Side-chain replacements in a minibinder against a Rubinisphaera S30EA protein

A single tyrosine was the only aromatic residue at the target site, a largely helical surface that also carried leucines, valines, a glycine and several basic side chains. The target was the sigma 54 modulation protein / S30EA ribosomal protein from Rubinisphaera, and the binder was a helical minibinder of 94 residues. All structures and binding effects here were computed, and are plausible estimates rather than measurements.

Target sequence: MKIDCVIDCDLPGLVRESAEQRAQTRLGRFEEVIEDVKIAFKDHNGPKKGVDTECIVEVHLHDHPDVIIHETSDKVGKALYQGLIRAARAVARTVDVKQNRRKYQEGRQAKLEVAEV

Starting binder sequence: HRLMRIARRYIRKLRRDPEGAEEILEELAKEIIKEIEESEEDDEELLRELEEVAKELKEVDEYYMDAFIFAAAEYAAESSARARRIIRRLIRRV

Computed backbone of the complex, before any changes:
């Protein structure tokens, strides 16, 4: 159960690993519909890091429109956290639109399987 | 149990001042990395204690665990190889 995650920015290896693990935590339940996830950080104010950092989370889905989230914060970790939360919510909504009829029956089954982990 | 004593002091601060959580968690991460570098305990014992720290943070607020881990990765990245190894293992377990 491993999502293909690409960090499109220059981060220390350890920080990159942390971001990848957070993406797996927040988006792993959608693994079957996710083609890949791309995470980028942009610093909009040059040398004063953390004041205006943008996290961009792109979730590329099989058979659904892409989900792209832009989250800005004064802390890189906060932007990442909130960006991933919003991305997970958007993916859930995108999947639900095409599976409304199945949601009643399969939602219970999927929840039981996740709870066993 | 030095890492857990440090963490519990900061958890009390987090409960009193949730709006200051980011600074508190950065200070916690910095102090934890410094303690790892100075500790004569073996790496397995430090890792087990860190897993308990992360668990206690998560029980207060899942964001606190995430913010702590991210800050710890940032500090460890510019620290000793020992700190980097231990934090990498923690990242993979949480």
């Amino acid at each position: 159960m491993k999502i293909d995650c690409v960090i499109d920015c220059d981060l220390p290896g350890l920080v990159r690993e942390s971001a990848e693990q957070r993406a797996q935590t927040r988006l792993g339940r959608f693994e079957e519909v996710i083609e890949d996830v791309k995470i980028a950080f942009k610093d909009h104010n040059g040398p004063k890091k953390g004041v205006d950092t943008e996290c961009i989370v792109e979730v590329h889905l099989h058979d659904h429109p892409d989900v792209i989230i832009h989250e800005t914060s004064d802390k890189v970790g906060k932007a990442l956290y909130q960006g991933l939360i919003r991305a997970a919510r958007a993916v859930a909504r995108t999947v639900d639109v095409k599976q409304n009829r199945r949601k009643y029956q399969e939602g219970r089954q999927a929840k039981l399987e996740v709870a066993e982990v | 149990h030095r890492l857990m004593r440090i963490a519990r002091r900061y958890i009390r601060k987090l409960r009193r001042d949730p709006e200051g959580a980011e600074e508190i968690l950065e200070e916690l991460a910095k102090e934890i990395i410094k303690e790892i570098e100075e500790s004569e305990e073996d790496d397995e014992e430090l890792l087990r204690e860190l897993e308990e720290v992360a668990k206690e943070l998560k029980e207060v607020d899942e964001y606190y665990m995430d913010a702590f881990i991210f800050a710890a990765a940032e500090y460890a990245a510019e620290s000793s190889a020992r700190a980097r190894r231990i934090i990498r293992r923690l990242i993979r377990r949480v």

In the starting model, binder helix 4 lay across the site from target P12 to R26 and Y81. Helix 5 covered target L14 and paired with E17, while two glutamates on helix 2 paired with target K75 and K78. Each design was made from, and compared with, the best one so far, called the working design. Replacements were carried forward only when they improved on it.

(1) D66→F, on binder helix 4, was predicted to be tolerated, with no clear gain. The aspartate had formed salt bridges with target R22 and R26. Phenylalanine gave these up, stayed against R22 and Y81, and reached G77 and L80, so new nonpolar contact may have roughly repaid the lost charge pairs.

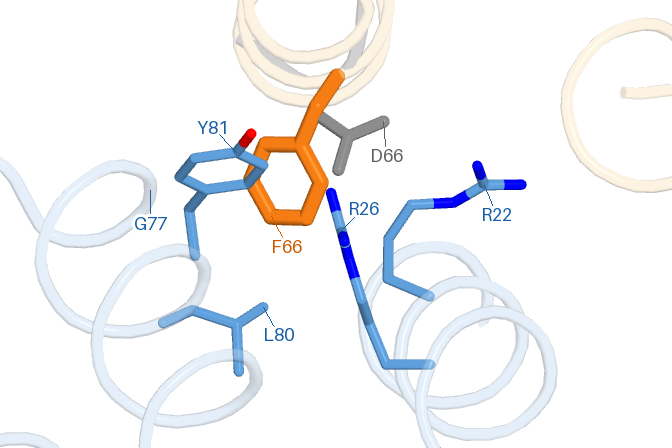
D66→F beside target R22, R26, G77, L80 and Y81, with the old side chain gray, the new one orange and target residues blue. The close-ups each come from a single predicted structure, whose polar contacts are dashed; the text goes by what most predictions agree on, which may be fewer bonds.

(2) E26→R on helix 2, together with R88→H on helix 5, gave a poorer predicted binder. A salt bridge to target K75 became an encounter between positive charges. Histidine still touched target L14 and E17, but held E17 by a hydrogen bond instead of a salt bridge, and binder R92 also lost its bridge to E17. Either replacement could have been responsible.

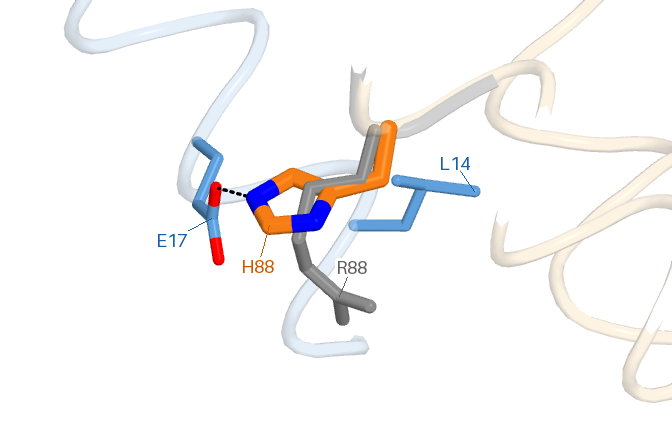
R88→H with target L14 and E17.

(3) The design carrying E26→N and, on helix 4, F70→Y was far inferior by the score. Neutral asparagine only grazed target K75, while tyrosine kept the contacts with target V15, G77 and L80 but not V76. Binder A77 also left target P12. The missing charge pair and a hydroxyl in nonpolar surroundings were both plausible costs.

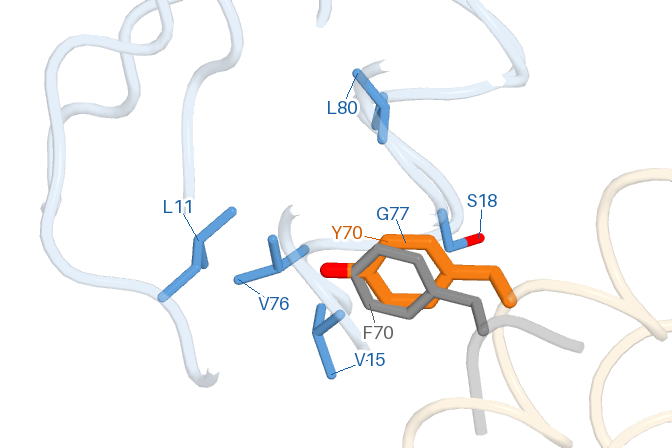
F70→Y among target V15, V76, G77 and L80.

(4) Y63→F on helix 4 was predicted to be damaging. Both rings rested against target Y81, so the contacts did not explain the apparent value of the hydroxyl.

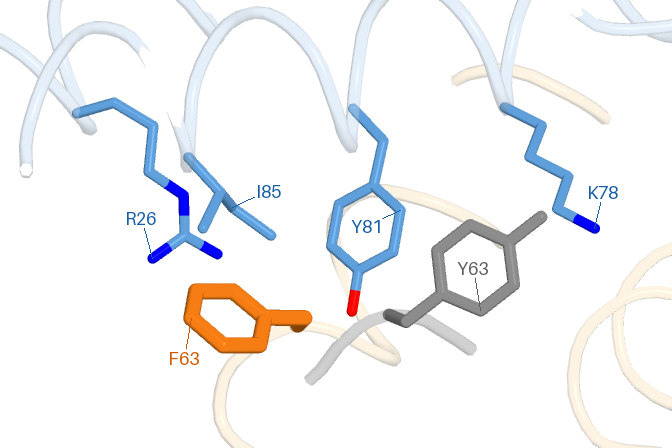
Y63→F near target R26, K78, Y81 and I85.

(5) Combining A76→Y on helix 4 with I91→T on helix 5 produced a far poorer predicted binder. The alanine had sat at the edge of target L14, and the isoleucine had covered L14, S18 and Q21. The new binder could not be placed reliably on the target, leaving crowding by tyrosine or weaker packing by threonine as conjecture.

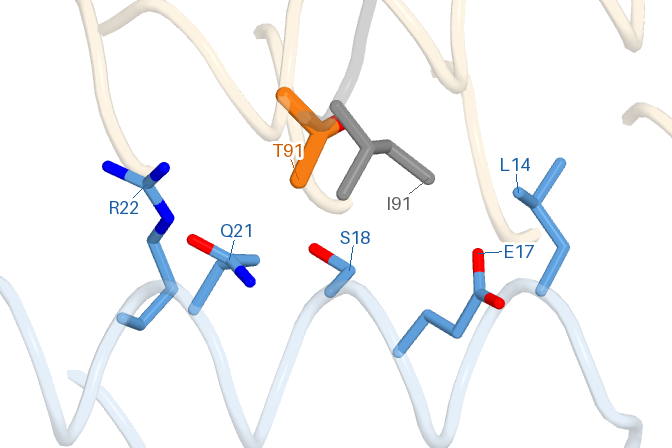
I91→T with target L14, E17, S18, Q21 and R22.

(6) M65→F and A67→M, both on helix 4, were jointly predicted to be advantageous. Whereas alanine had made no lasting contact, methionine reached target G77 and K78. Position 65 only brushed target R22 before and after, and binder I91 lost contact with target Q21. Glycine leaves room on a helix surface that a long, flexible side chain might fill, although neither replacement was tested alone. Both entered the working design.

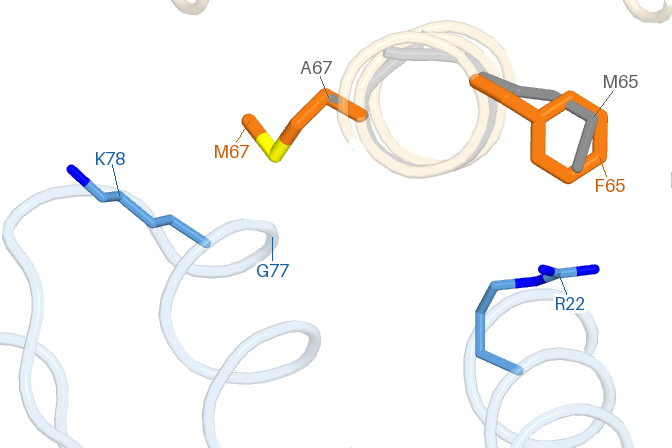
A67→M and M65→F beside target R22, G77 and K78.

(7) D66→F, repeated in this background, gave a better predicted binder and was retained. The salt bridges to target R22 and R26 again disappeared, and the ring lay against R22, L80 and Y81. Elsewhere, binder E74 met target V15 and binder I91 returned to target Q21. The contrast with design 1 suggested that the new neighbours at 65 and 67 made a nonpolar ring more useful here.

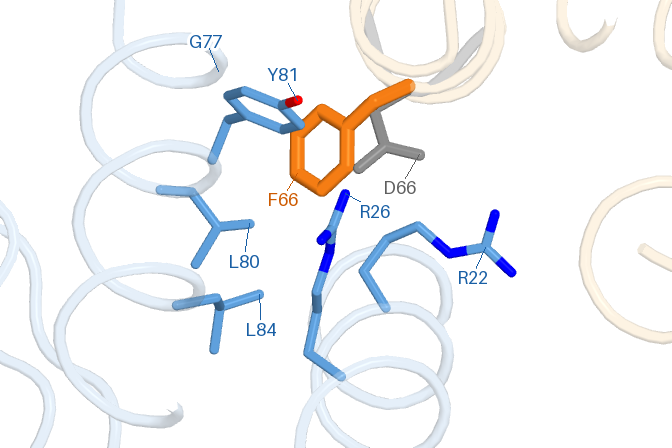
D66→F among target R22, R26, L80, Y81 and L84.

(8) A77→D on helix 4 was neither superior nor inferior by the score. Alanine had touched target P12, whereas aspartate leaned on L14 and hydrogen-bonded to the backbone of L14 and V15. The cost of removing water from a carboxylate, or the loss of contact between binder M67 and target K78, may have offset these bonds.

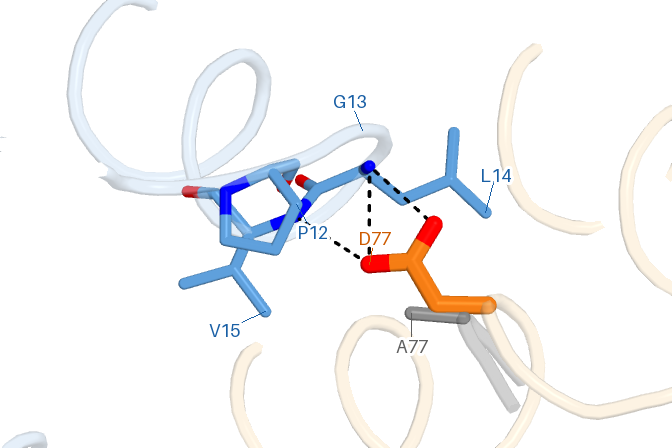
A77→D next to target P12, G13, L14 and V15.

(9) A77→S was predicted to be tolerated, and the working design kept its alanine. Serine, nearly as small, preserved the contact with target P12, consistent with a position that accepted some polarity without profiting from it.

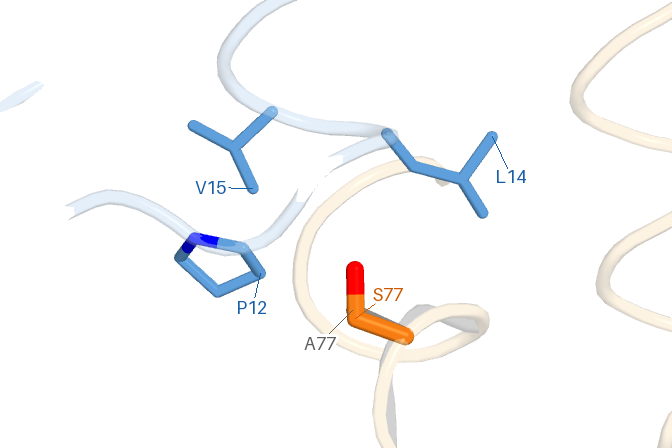
A77→S with target P12, L14 and V15.

(10) With F70→M, the binder was superior by the score and became the working design. Methionine kept the contacts with target G77 and L80 and exchanged V15 and V76 for S18 and A19. Binder F66 now extended to target L84, and binder E26 settled against target K75. A flexible chain probably fitted between the two target helices more comfortably than a rigid ring.

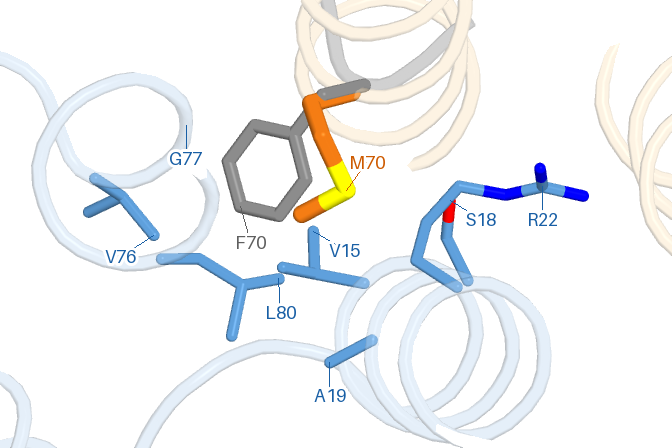
F70→M among target V15, S18, A19, V76, G77 and L80.

(11) M67→D was predicted to be severely damaging. Aspartate made no sustained contact where methionine had covered target G77 and K78, and the salt bridges from binder E22 to target K78 and from binder E26 to target K75 both vanished. A short, charged side chain seemed unable to replace the packing, despite the nearby lysines.

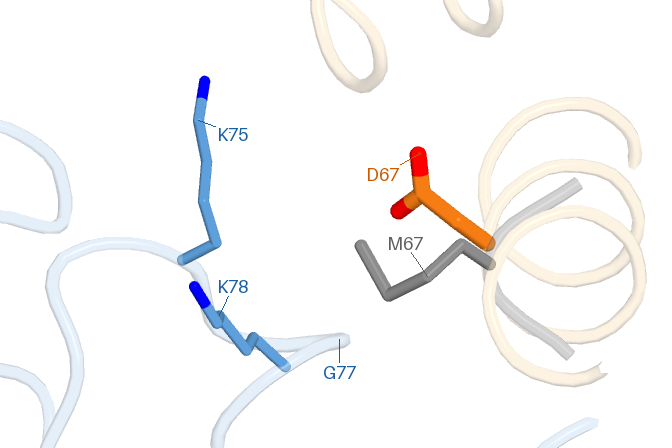
M67→D beside target K75, G77 and K78.

(12) E62→M with Y63→R, on helix 4, made a much poorer predicted binder. Both new side chains touched target Y81, but the salt bridge from position 62 to target R26 was gone, as was the aromatic ring at 63. Binder F66 and M67 lost target G77, and binder E22 approached the like-charged target D74. The pair appeared to disturb the wider interface, with neither share isolated.

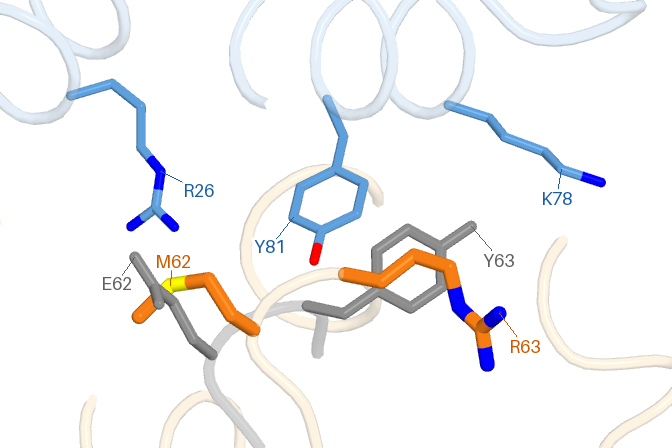
Y63→R and E62→M with target R26, K78 and Y81.

(13) E59→R on helix 3 left the score essentially unchanged. Neither side chain engaged the target steadily, which probably explained why the charge could be reversed.

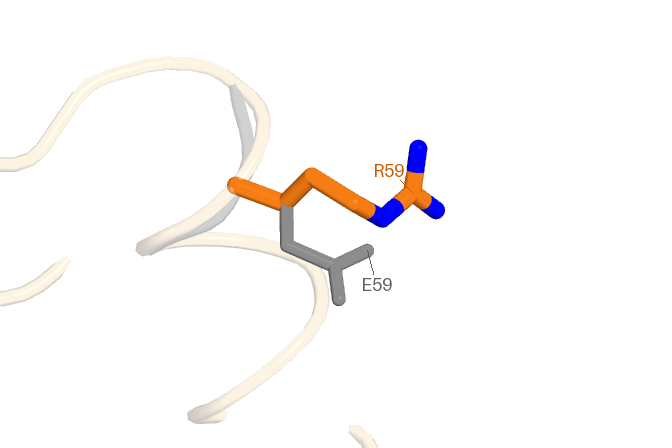
E59→R, with no target residue near enough to be drawn.

(14) The design with I69→E, on helix 4, was inferior by the score. Isoleucine had only skimmed target S18 and R22, while glutamate formed a hydrogen bond to S18 and a salt bridge with R22. However, binder M70 lost target A19, and the backbone hydrogen bond between binder V94 and target R22 broke. These losses, perhaps with the cost of partly burying a charge, seemed to outweigh the new bonds.

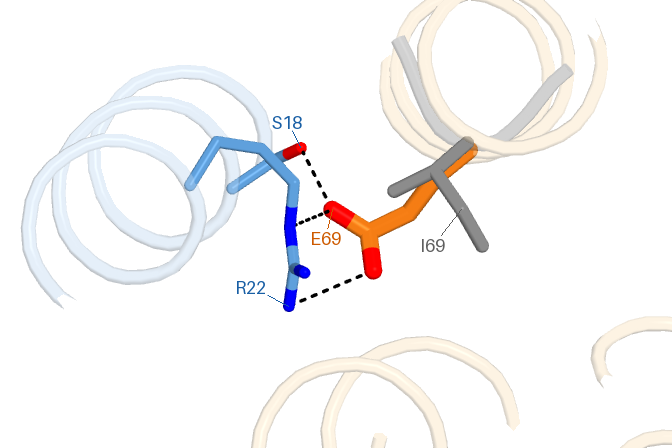
I69→E beside target S18 and R22.

(15) I91→V was predicted to be tolerated but offered no improvement. The shorter valine retained target S18 and gave up L14 and Q21, suggesting that the extra reach of isoleucine contributed little.

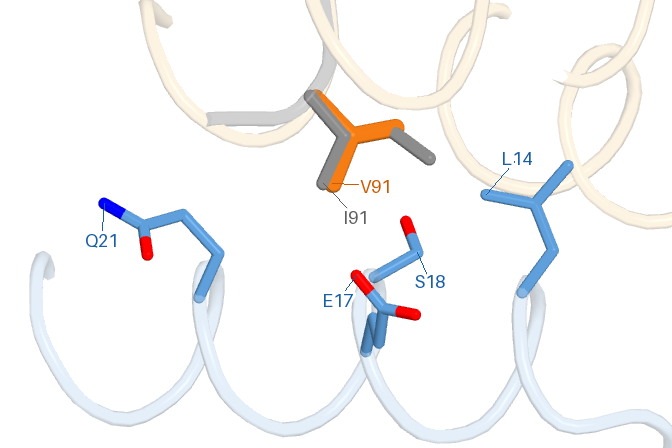
I91→V near target L14, E17, S18 and Q21.

(16) E22→H on helix 2, combined with Y63→F, yielded a poorer predicted binder. Histidine stayed against target K75 but lacked the salt bridge to K78, while phenylalanine touched target K78 as well as Y81. Packing of binder E26 on target K75 and of binder E74 on target V15 was also lost. Since Y63→F alone had been unfavorable in design 4, the missing salt bridge was not necessarily the cause.

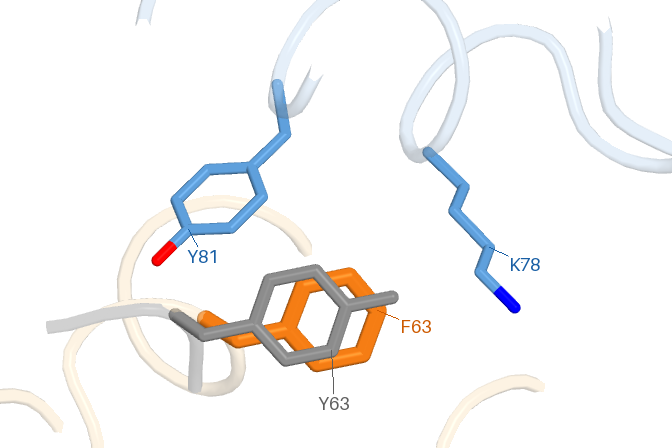
Y63→F with target K78 and Y81.

The best overall was design 10, which carried M65→F, D66→F, A67→M and F70→M. It was a far better predicted binder than the starting sequence, and its interface was modelled with confidence.

Final binder sequence: HRLMRIARRYIRKLRRDPEGAEEILEELAKEIIKEIEESEEDDEELLRELEEVAKELKEVDEYYFFMFIMAAAEYAAESSARARRIIRRLIRRV

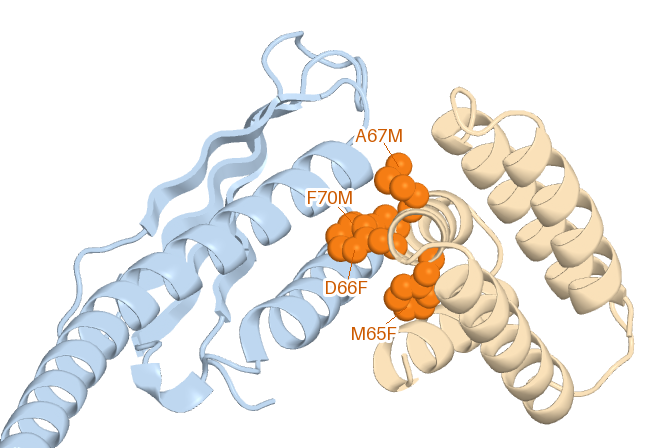
The whole final complex, with the target pale blue, the binder pale orange and side chains that differ from the start as orange spheres.

The predictions favored a nonpolar centre on binder helix 4: methionine at 67 over target G77 and K78, methionine at 70 between target S18, A19, G77 and L80, and phenylalanine at 66 against target R22, L80, Y81 and L84. That phenylalanine helped only once F65 and M67 were present. Tyrosine was preferred at 63 beside target Y81, while binder A73, I87 and I91 covered target L14, with valine also acceptable at 91.

Around this centre, the favored designs kept complementary charges, with binder E22, E26 and E62 facing target K78, K75 and R26, and binder R88 and R92 facing target E17. Every design that replaced one of these fared worse, though always alongside a second replacement. Binder positions 59 and 77 accepted the changes tried. The predictions argued against acidic side chains at 67 or 69, against removing the hydroxyl at 63, and against combining tyrosine at 76 with threonine at 91.